# Side-chain swaps in a minibinder against a bacterial DUF4178 protein

A loop phenylalanine marks this site on the target, a bacterial DUF4178 domain-containing protein. Helices 2 and 3 of a 64-residue minibinder both touch its ring, amid other aromatic and acidic target residues. All structures and binding effects here are computed, and none has been tested experimentally.

Target sequence: MGTIRLQVIDDSISSDWWKKLVGRFVCIGDELEIRCWKEEVLEIQQASRYGTPSEDGLEVSVKGTVTDALLTELLTEAPADNGEFRKMTKYFSIFIKGKNMHFYSEHYGTELYITGASSDDISFFSKTIAPYEKQLSVCIDQSN

Starting binder: SLRSKEELEEMQKEFDRLRERVANGELLTKEDRDILFRFHEVEDDPEVKKEIKNFIYEVLRKQR

The predicted pose of the binder on its target:
């Protein structure tokens, strides 16, 4: 089983790699938490369709379950762009827990932390990000 | 505006502190990086937003 850490280091990167990874790793029925800054009213409103919101300091945490509607949104949304920062997703944080795998998307999808990845998952991941190797910093740690 | 002069001054002090820590060779924690992304998100001045974004990517490239 392995751990994957990914950091976007080029602010012009596209979001298609992120969508492909979501399609591979995220399953309907997985445990979901979406976090937004409290000022992100529209994002909170949209996220609240997928779970129950609660305040947590400067953030709002929305906890629920991955549905087909959520997956459709994540796979088809145009990235939010406020003119200076390319976001892979509108959501500041997305935490998804499957049976054996965690998929954590941070900083609007510009950082990923994936645990419990199989050898096949790591192979899929590596092939998916290969065209972007100069735009990403990647660390894969395989525990035998 | 909901932000007071005091709030803006405090945000600037925290941003300057993070810049100083990086200038001294410090690698920022995940929590520190969260704060930078928040400063960018809540900033209204496009010139300042651009400055914050440029600093974020400076930090991210150094942590390679």
């Amino acid at each position: 089983m392995g751990t994957i850490r990914l950091q976007v280091i080029d602010d012009s990167i596209s979001s298609d790699w992120w969508k492909k990874l979501v399609g591979r790793f995220v399953c309907i029925g997985d445990e979901l938490e979406i976090r937004c800054w409290k000022e992100e009213v529209l994002e909170i409103q949209q996220a609240s369709r997928y779970g129950t919101p609660s305040e947590d300091g400067l953030e709002v945490s929305v906890k629920g379950t991955v549905t087909d509607a959520l997956l459709t949104e994540l796979l088809t949304e145009a990235p939010a762009d406020n003119g200076e920062f390319r976001k892979m997703t509108k959501y500041f944080s997305i935490f998804i827990k499957g049976k054996n795998m965690h998929f954590y998307s941070e900083h609007y999808g510009t950082e990923l932390y994936i645990t419990g990845a199989s050898s096949d998952d790591i192979s899929f991941f590596s092939k998916t990000i290969a065209p972007y190797e100069k735009q990403l910093s990647v660390c894969i740690d395989q525990s035998n | 505006s909901l932000r007071s002069k005091e709030e803006l001054e405090e945000m600037q002090k925290e941003f300057d502190r993070l810049r100083e820590r990086v200038a001294n060779g410090e690698l920022l924690t995940k929590e520190d990086r969260d704060i930078l992304f928040r400063f960018h998100e809540v900033e209204d001045d496009p010139e300042v937003k651009k400055e914050i974004k440029n600093f974020i990517y400076e930090v991210l490239r150094k942590q390679r």

Each swap alters the best design so far and is judged against it.

## 1. Histidine 40 to threonine

This helix 2 swap yields a binder predicted to match the start, which is retained. His40 rests against target Phe85, whereas threonine makes no lasting contact, so that packing appears dispensable.

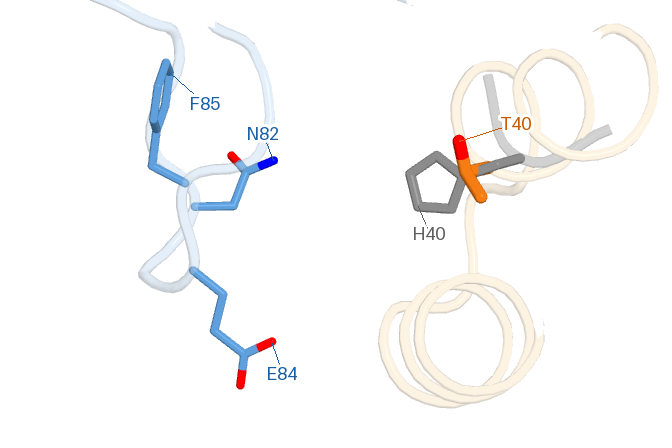
Histidine 40 (gray) to threonine (orange), with target Glu84 and Phe85 (blue). Here and below, any dashes link polar atoms that lie close in one sampled model; the text goes by what most predictions agree on, which may be fewer bonds.

## 2. Glutamate 41 to leucine

In the model, this variant seems to bind far more strongly, and it is carried forward. Glu41, on helix 2, pairs with target Lys87 but sits close to the like-charged target Glu40. Leucine lies against target Trp37 and Glu40, and binder Ile35 also gains contact with Trp37. Relief of repulsion plausibly outweighs the lost salt bridge.

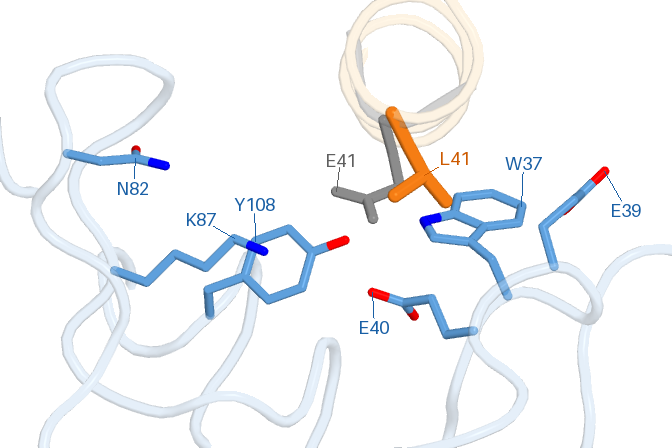
Glutamate 41 to leucine, with target Trp37, Glu40 and Lys87.

## 3. Arginine 38 to glutamate

The takeaway for this helix 2 swap is that predicted binding deteriorates sharply. Arg38 touches target Trp37 and Leu58 and forms a salt bridge with target Glu39. The variant cannot be placed reliably on the target, so repulsion from Glu39 is only an inference.

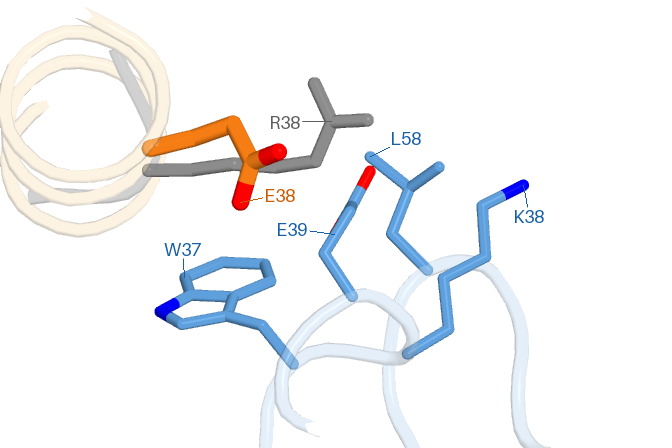
Arginine 38 to glutamate, overlaid on the earlier pose, with target Trp37, Glu39 and Leu58.

## 4. Phenylalanine 37 to methionine

Methionine here is expected to lower affinity. From helix 2, Phe37 nestles among target Phe85, Phe92, His107 and Tyr108. Methionine keeps the first three but loses Tyr108, and contacts shift elsewhere. A flexible chain probably fills this aromatic pocket less well than a ring.

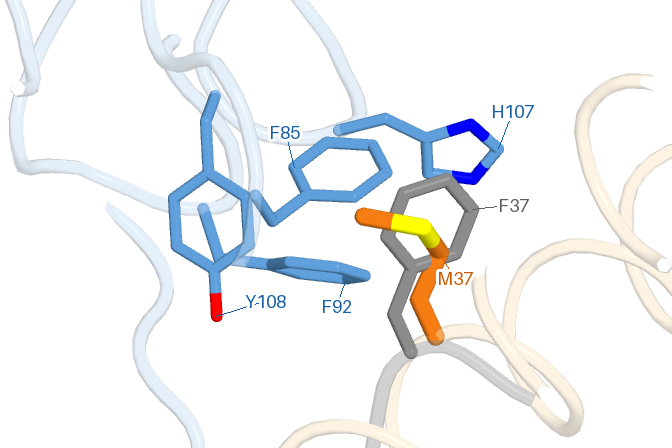
Phenylalanine 37 to methionine, with target Phe85, Phe92, His107 and Tyr108.

## 5. Arginine 64 to serine

This variant probably binds better, according to the prediction, and becomes the best design so far. At the binder's C-terminus, Arg64 hydrogen-bonds to target Ser137, while serine settles against target Gln7 instead. Binder Tyr57 also loses contact with target Asp10. These changes do not clearly explain the gain.

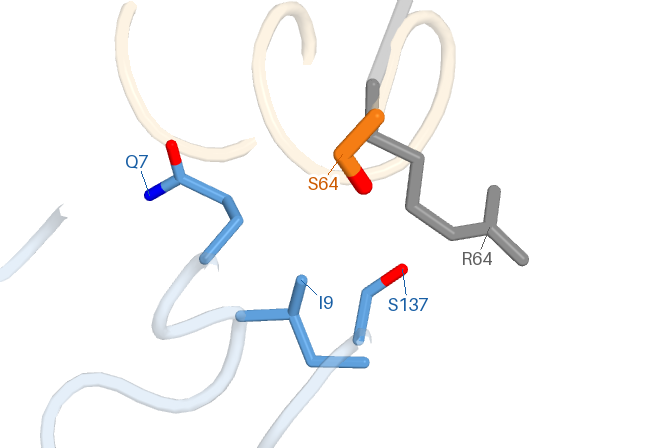
Arginine 64 to serine, with target Gln7 and Ser137.

## 6. Phenylalanine 37 to glutamine

With glutamine introduced, computed affinity falls. Like methionine, it reaches target Phe85, Phe92 and His107 but misses Tyr108. A polar amide seems a poor substitute for the ring, despite a new salt bridge between binder Arg33 and target Glu111.

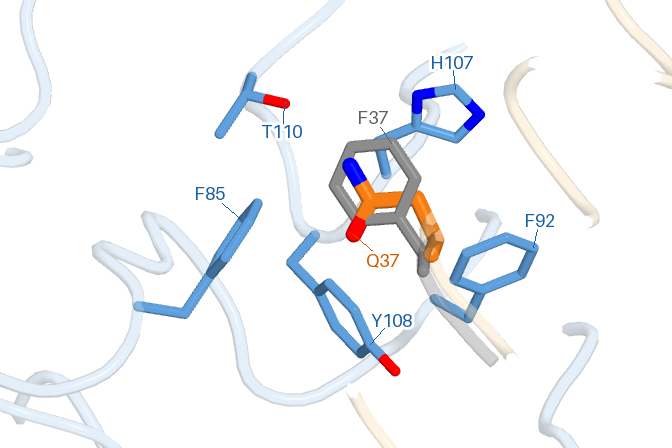
Phenylalanine 37 to glutamine, with target Phe85, Phe92, His107 and Tyr108.

## 7. Leucine 60 to lysine

This helix 3 swap yields a tighter predicted binder and is kept. Leu60 simply leans on target Gln7, whereas lysine hydrogen-bonds to it and to both the side chain and backbone of target Thr110. A hydrogen-bond donor likely suits this polar patch better. New links from binder Arg33 to target Glu111 and binder Ser64 to target Ser137 may contribute.

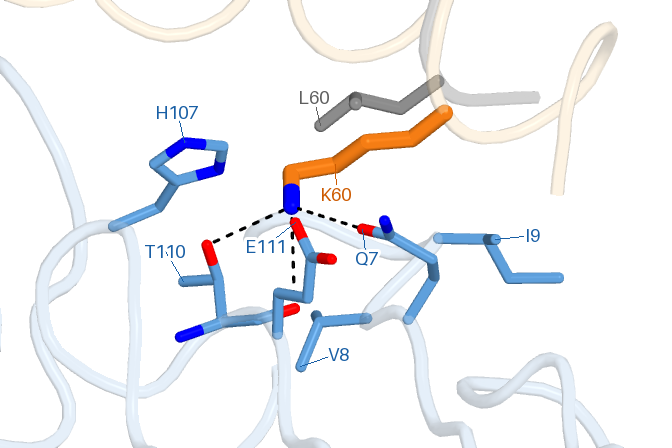
Leucine 60 to lysine, with target Gln7, Thr110 and Glu111.

## 8. Arginine 61 to valine

The modeled variant seems to bind about as strongly as the best design so far, so arginine stays. On helix 3, Arg61 touches target Ile9 and hydrogen-bonds to its backbone. Valine keeps only the packing, suggesting that the bond adds little.

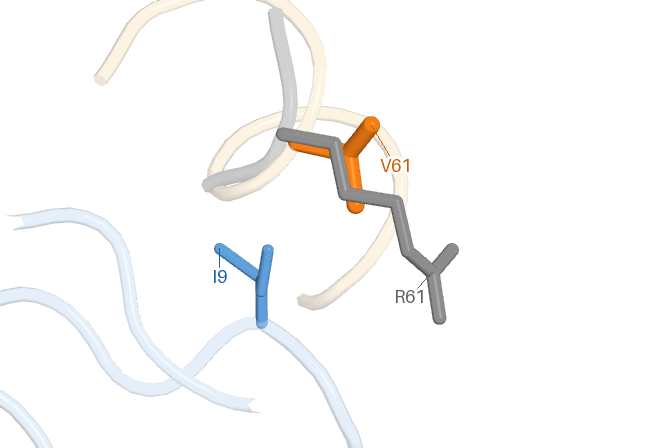
Arginine 61 to valine, with target Ile9.

## 9. Lysine 30 to arginine

The prediction for this helix 2 swap is that binding holds steady, and lysine remains. Arginine preserves the salt bridge to target Glu106, adds another to target Glu111 and hydrogen-bonds to target His107. The cost of stripping water from these groups may offset the extra contacts.

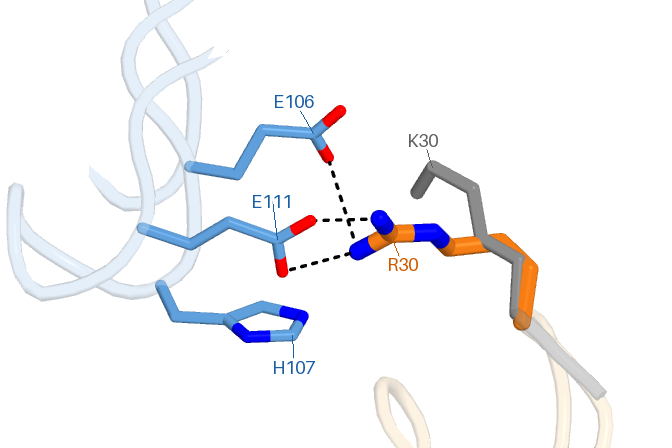
Lysine 30 to arginine, with target Glu106, His107 and Glu111.

## 10. Leucine 41 to valine

Valine is expected to leave affinity intact, and it is not adopted. The shorter side chain still meets target Glu40 but no longer reaches target Trp37. The earlier gain at this position therefore probably owes more to removing the negative charge than to leucine's contact with Trp37.

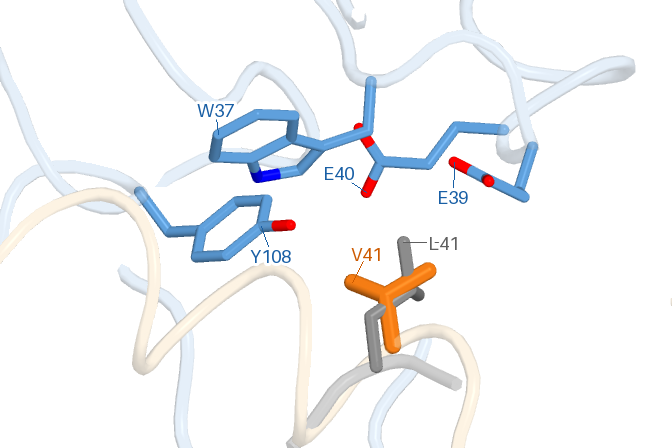
Leucine 41 to valine, with target Trp37 and Glu40.

## 11. Valine 42 to tyrosine

This variant probably binds about equally well, as modeled, so valine stays on helix 2. Both side chains lie against target Glu39, and tyrosine adds a hydrogen bond to it. However, binder Arg3 loses its salt bridge to Glu39 and binder His40 leaves target Phe85, so the changes may cancel.

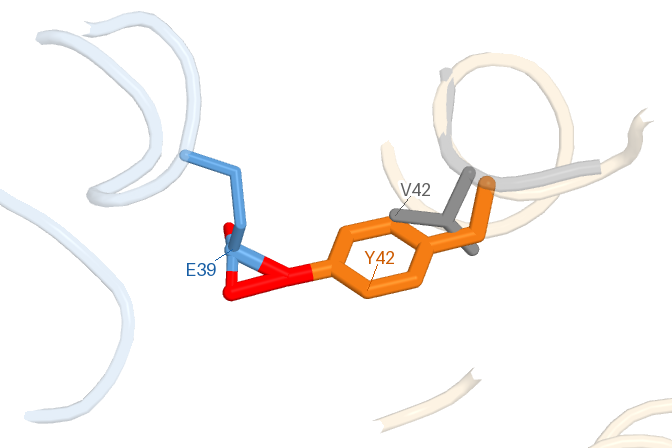
Valine 42 to tyrosine, with target Glu39.

## 12. Tyrosine 57 to lysine

With lysine introduced on helix 3, predicted affinity falls. Tyr57 spreads across target Val8, Ile9, Asp10, Asp11 and Phe85. Lysine offers only a salt bridge to Asp11, and binder Lys60 loses its hydrogen bond to target Gln7. An ion pair apparently cannot replace the ring's broad coverage.

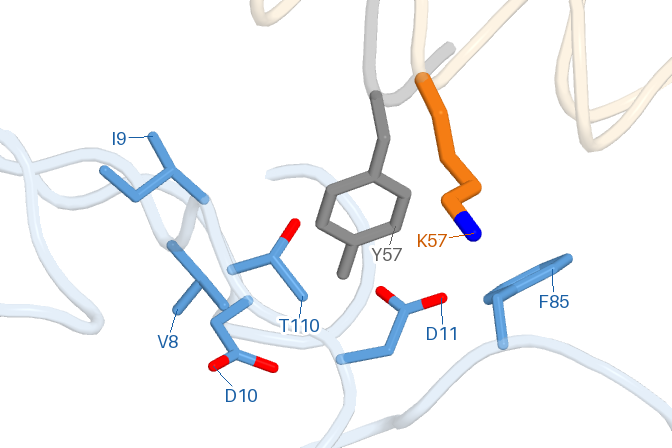
Tyrosine 57 to lysine, with target Val8, Ile9, Asp10, Asp11 and Phe85.

## 13. Arginine 38 to methionine

This swap yields a binder computed to be equivalent, and arginine is retained. Methionine stays against target Trp37, giving up target Leu58 and the salt bridge to target Glu39, but also removing a like charge beside target Lys38. Glutamate's large penalty here thus likely reflects its negative charge more than the missing bridge.

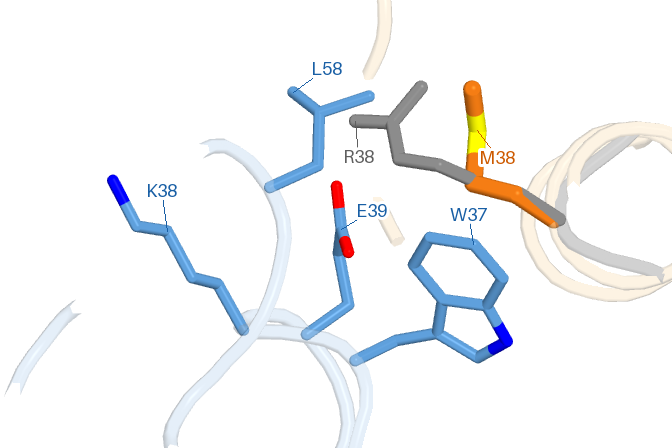
Arginine 38 to methionine, with target Trp37, Lys38, Glu39 and Leu58.

## 14. Histidine 40 to tyrosine

This variant seems to bind about as strongly in the model, leaving histidine in place. Both rings contact target Glu84 and Phe85, and the backbone hydrogen bond moves from the former to the latter. As with threonine, the position appears tolerant.

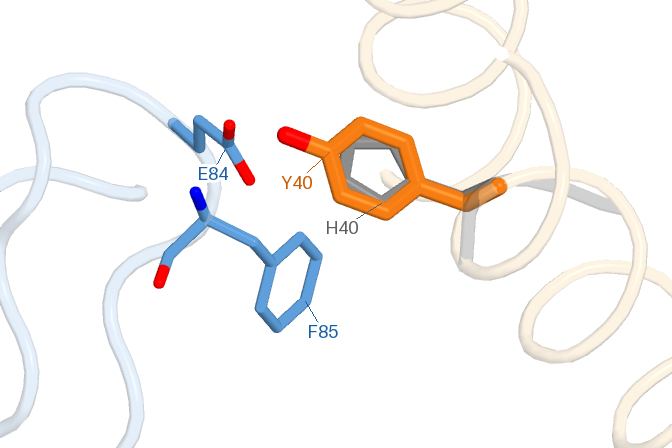
Histidine 40 to tyrosine, with target Glu84 and Phe85.

## 15. Arginine 61 to threonine

The result for this swap is that predicted binding holds steady, and arginine again stays. Threonine loses the backbone hydrogen bond to target Ile9 and only grazes that residue, implying that even the packing here matters little.

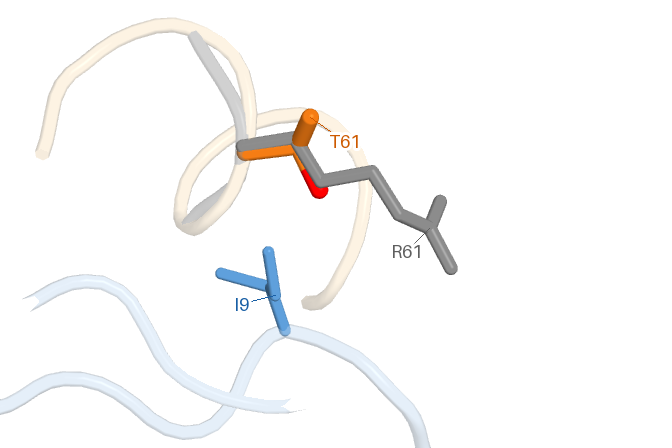
Arginine 61 to threonine, with target Ile9.

## 16. Phenylalanine 37 to aspartate

Aspartate is expected to lower affinity greatly. It hydrogen-bonds to target Trp37 and His107 and touches target Tyr108, but abandons target Phe85 and Phe92. Binder Arg3 and His40 also lose contacts. Placing a charge in the aromatic pocket probably compounds the loss of the ring.

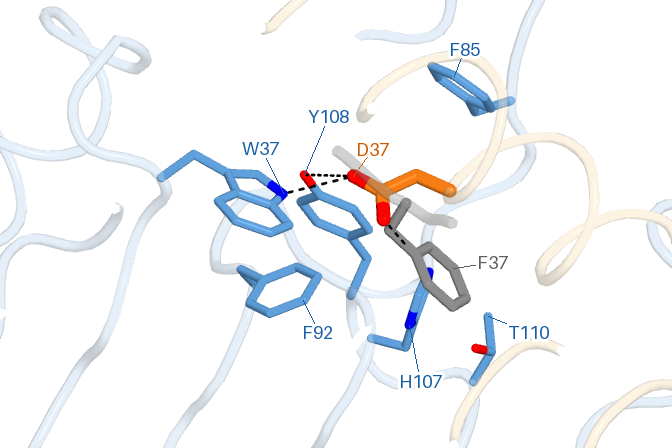
Phenylalanine 37 to aspartate, with target Trp37, Phe85, Phe92, His107 and Tyr108.

## 17. Aspartate 34 to arginine

This helix 2 variant is predicted to bind about equally and is not carried forward. Asp34 touches target Trp37 and Phe92 and hydrogen-bonds to target His107, but lies near the like-charged target Glu106. Arginine keeps Phe92, pairs with target Glu59 and Glu106, and hydrogen-bonds to target Ser93. It also approaches target Arg35, while binder Lys30 and Arg33 lose their salt bridges, plausibly an even trade.

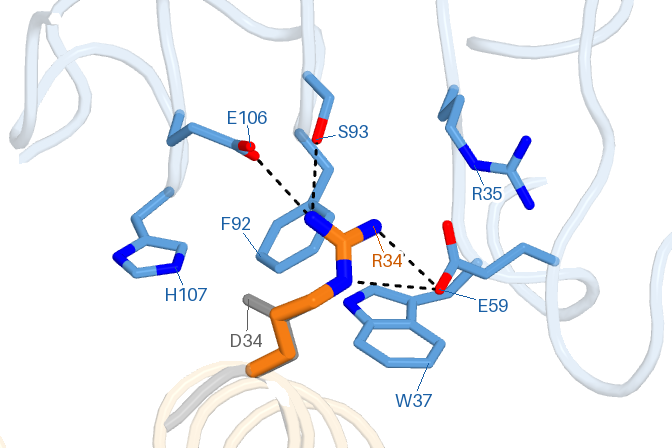
Aspartate 34 to arginine, with target Arg35, Glu59, Phe92, Ser93 and Glu106.

## The overall best design

The best design combines glutamate 41 to leucine, arginine 64 to serine and leucine 60 to lysine. It is predicted to bind far better than the start, with a confidently modeled interface.

Final binder: SLRSKEELEEMQKEFDRLRERVANGELLTKEDRDILFRFHLVEDDPEVKKEIKNFIYEVKRKQS

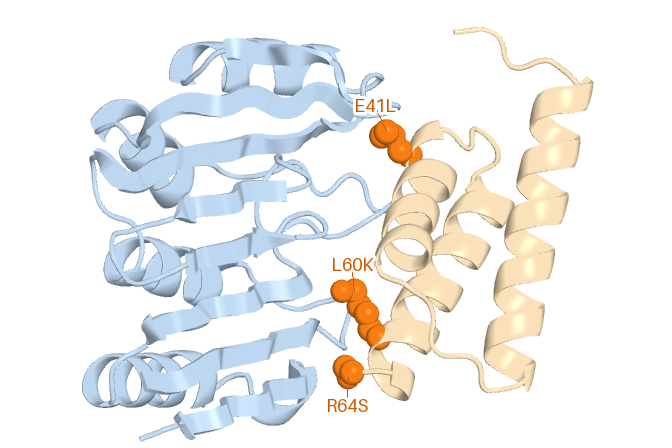
The final complex, with the target pale blue, the binder pale orange and the side chains that differ from the start as orange spheres.

## What this target wants from a binder

The predictions favor two aromatic anchors on the binder: Phe37 in the pocket of target Phe85, Phe92, His107 and Tyr108, and Tyr57 across target Val8 to Asp11 and Phe85. They also favor a nonpolar leucine or valine at binder position 41, a hydrogen-bonding lysine at 60, and serine over arginine at 64. Position 38 accepts arginine or methionine, both long enough to lie against target Trp37.

Binder positions 30, 34, 40, 42 and 61 tolerate the swaps tried, and extra polar contacts there bring no predicted gain. The changes to avoid are acidic side chains at 38 or 41, which face target Glu39 and Glu40, and nonaromatic replacements for either anchor, above all aspartate at 37.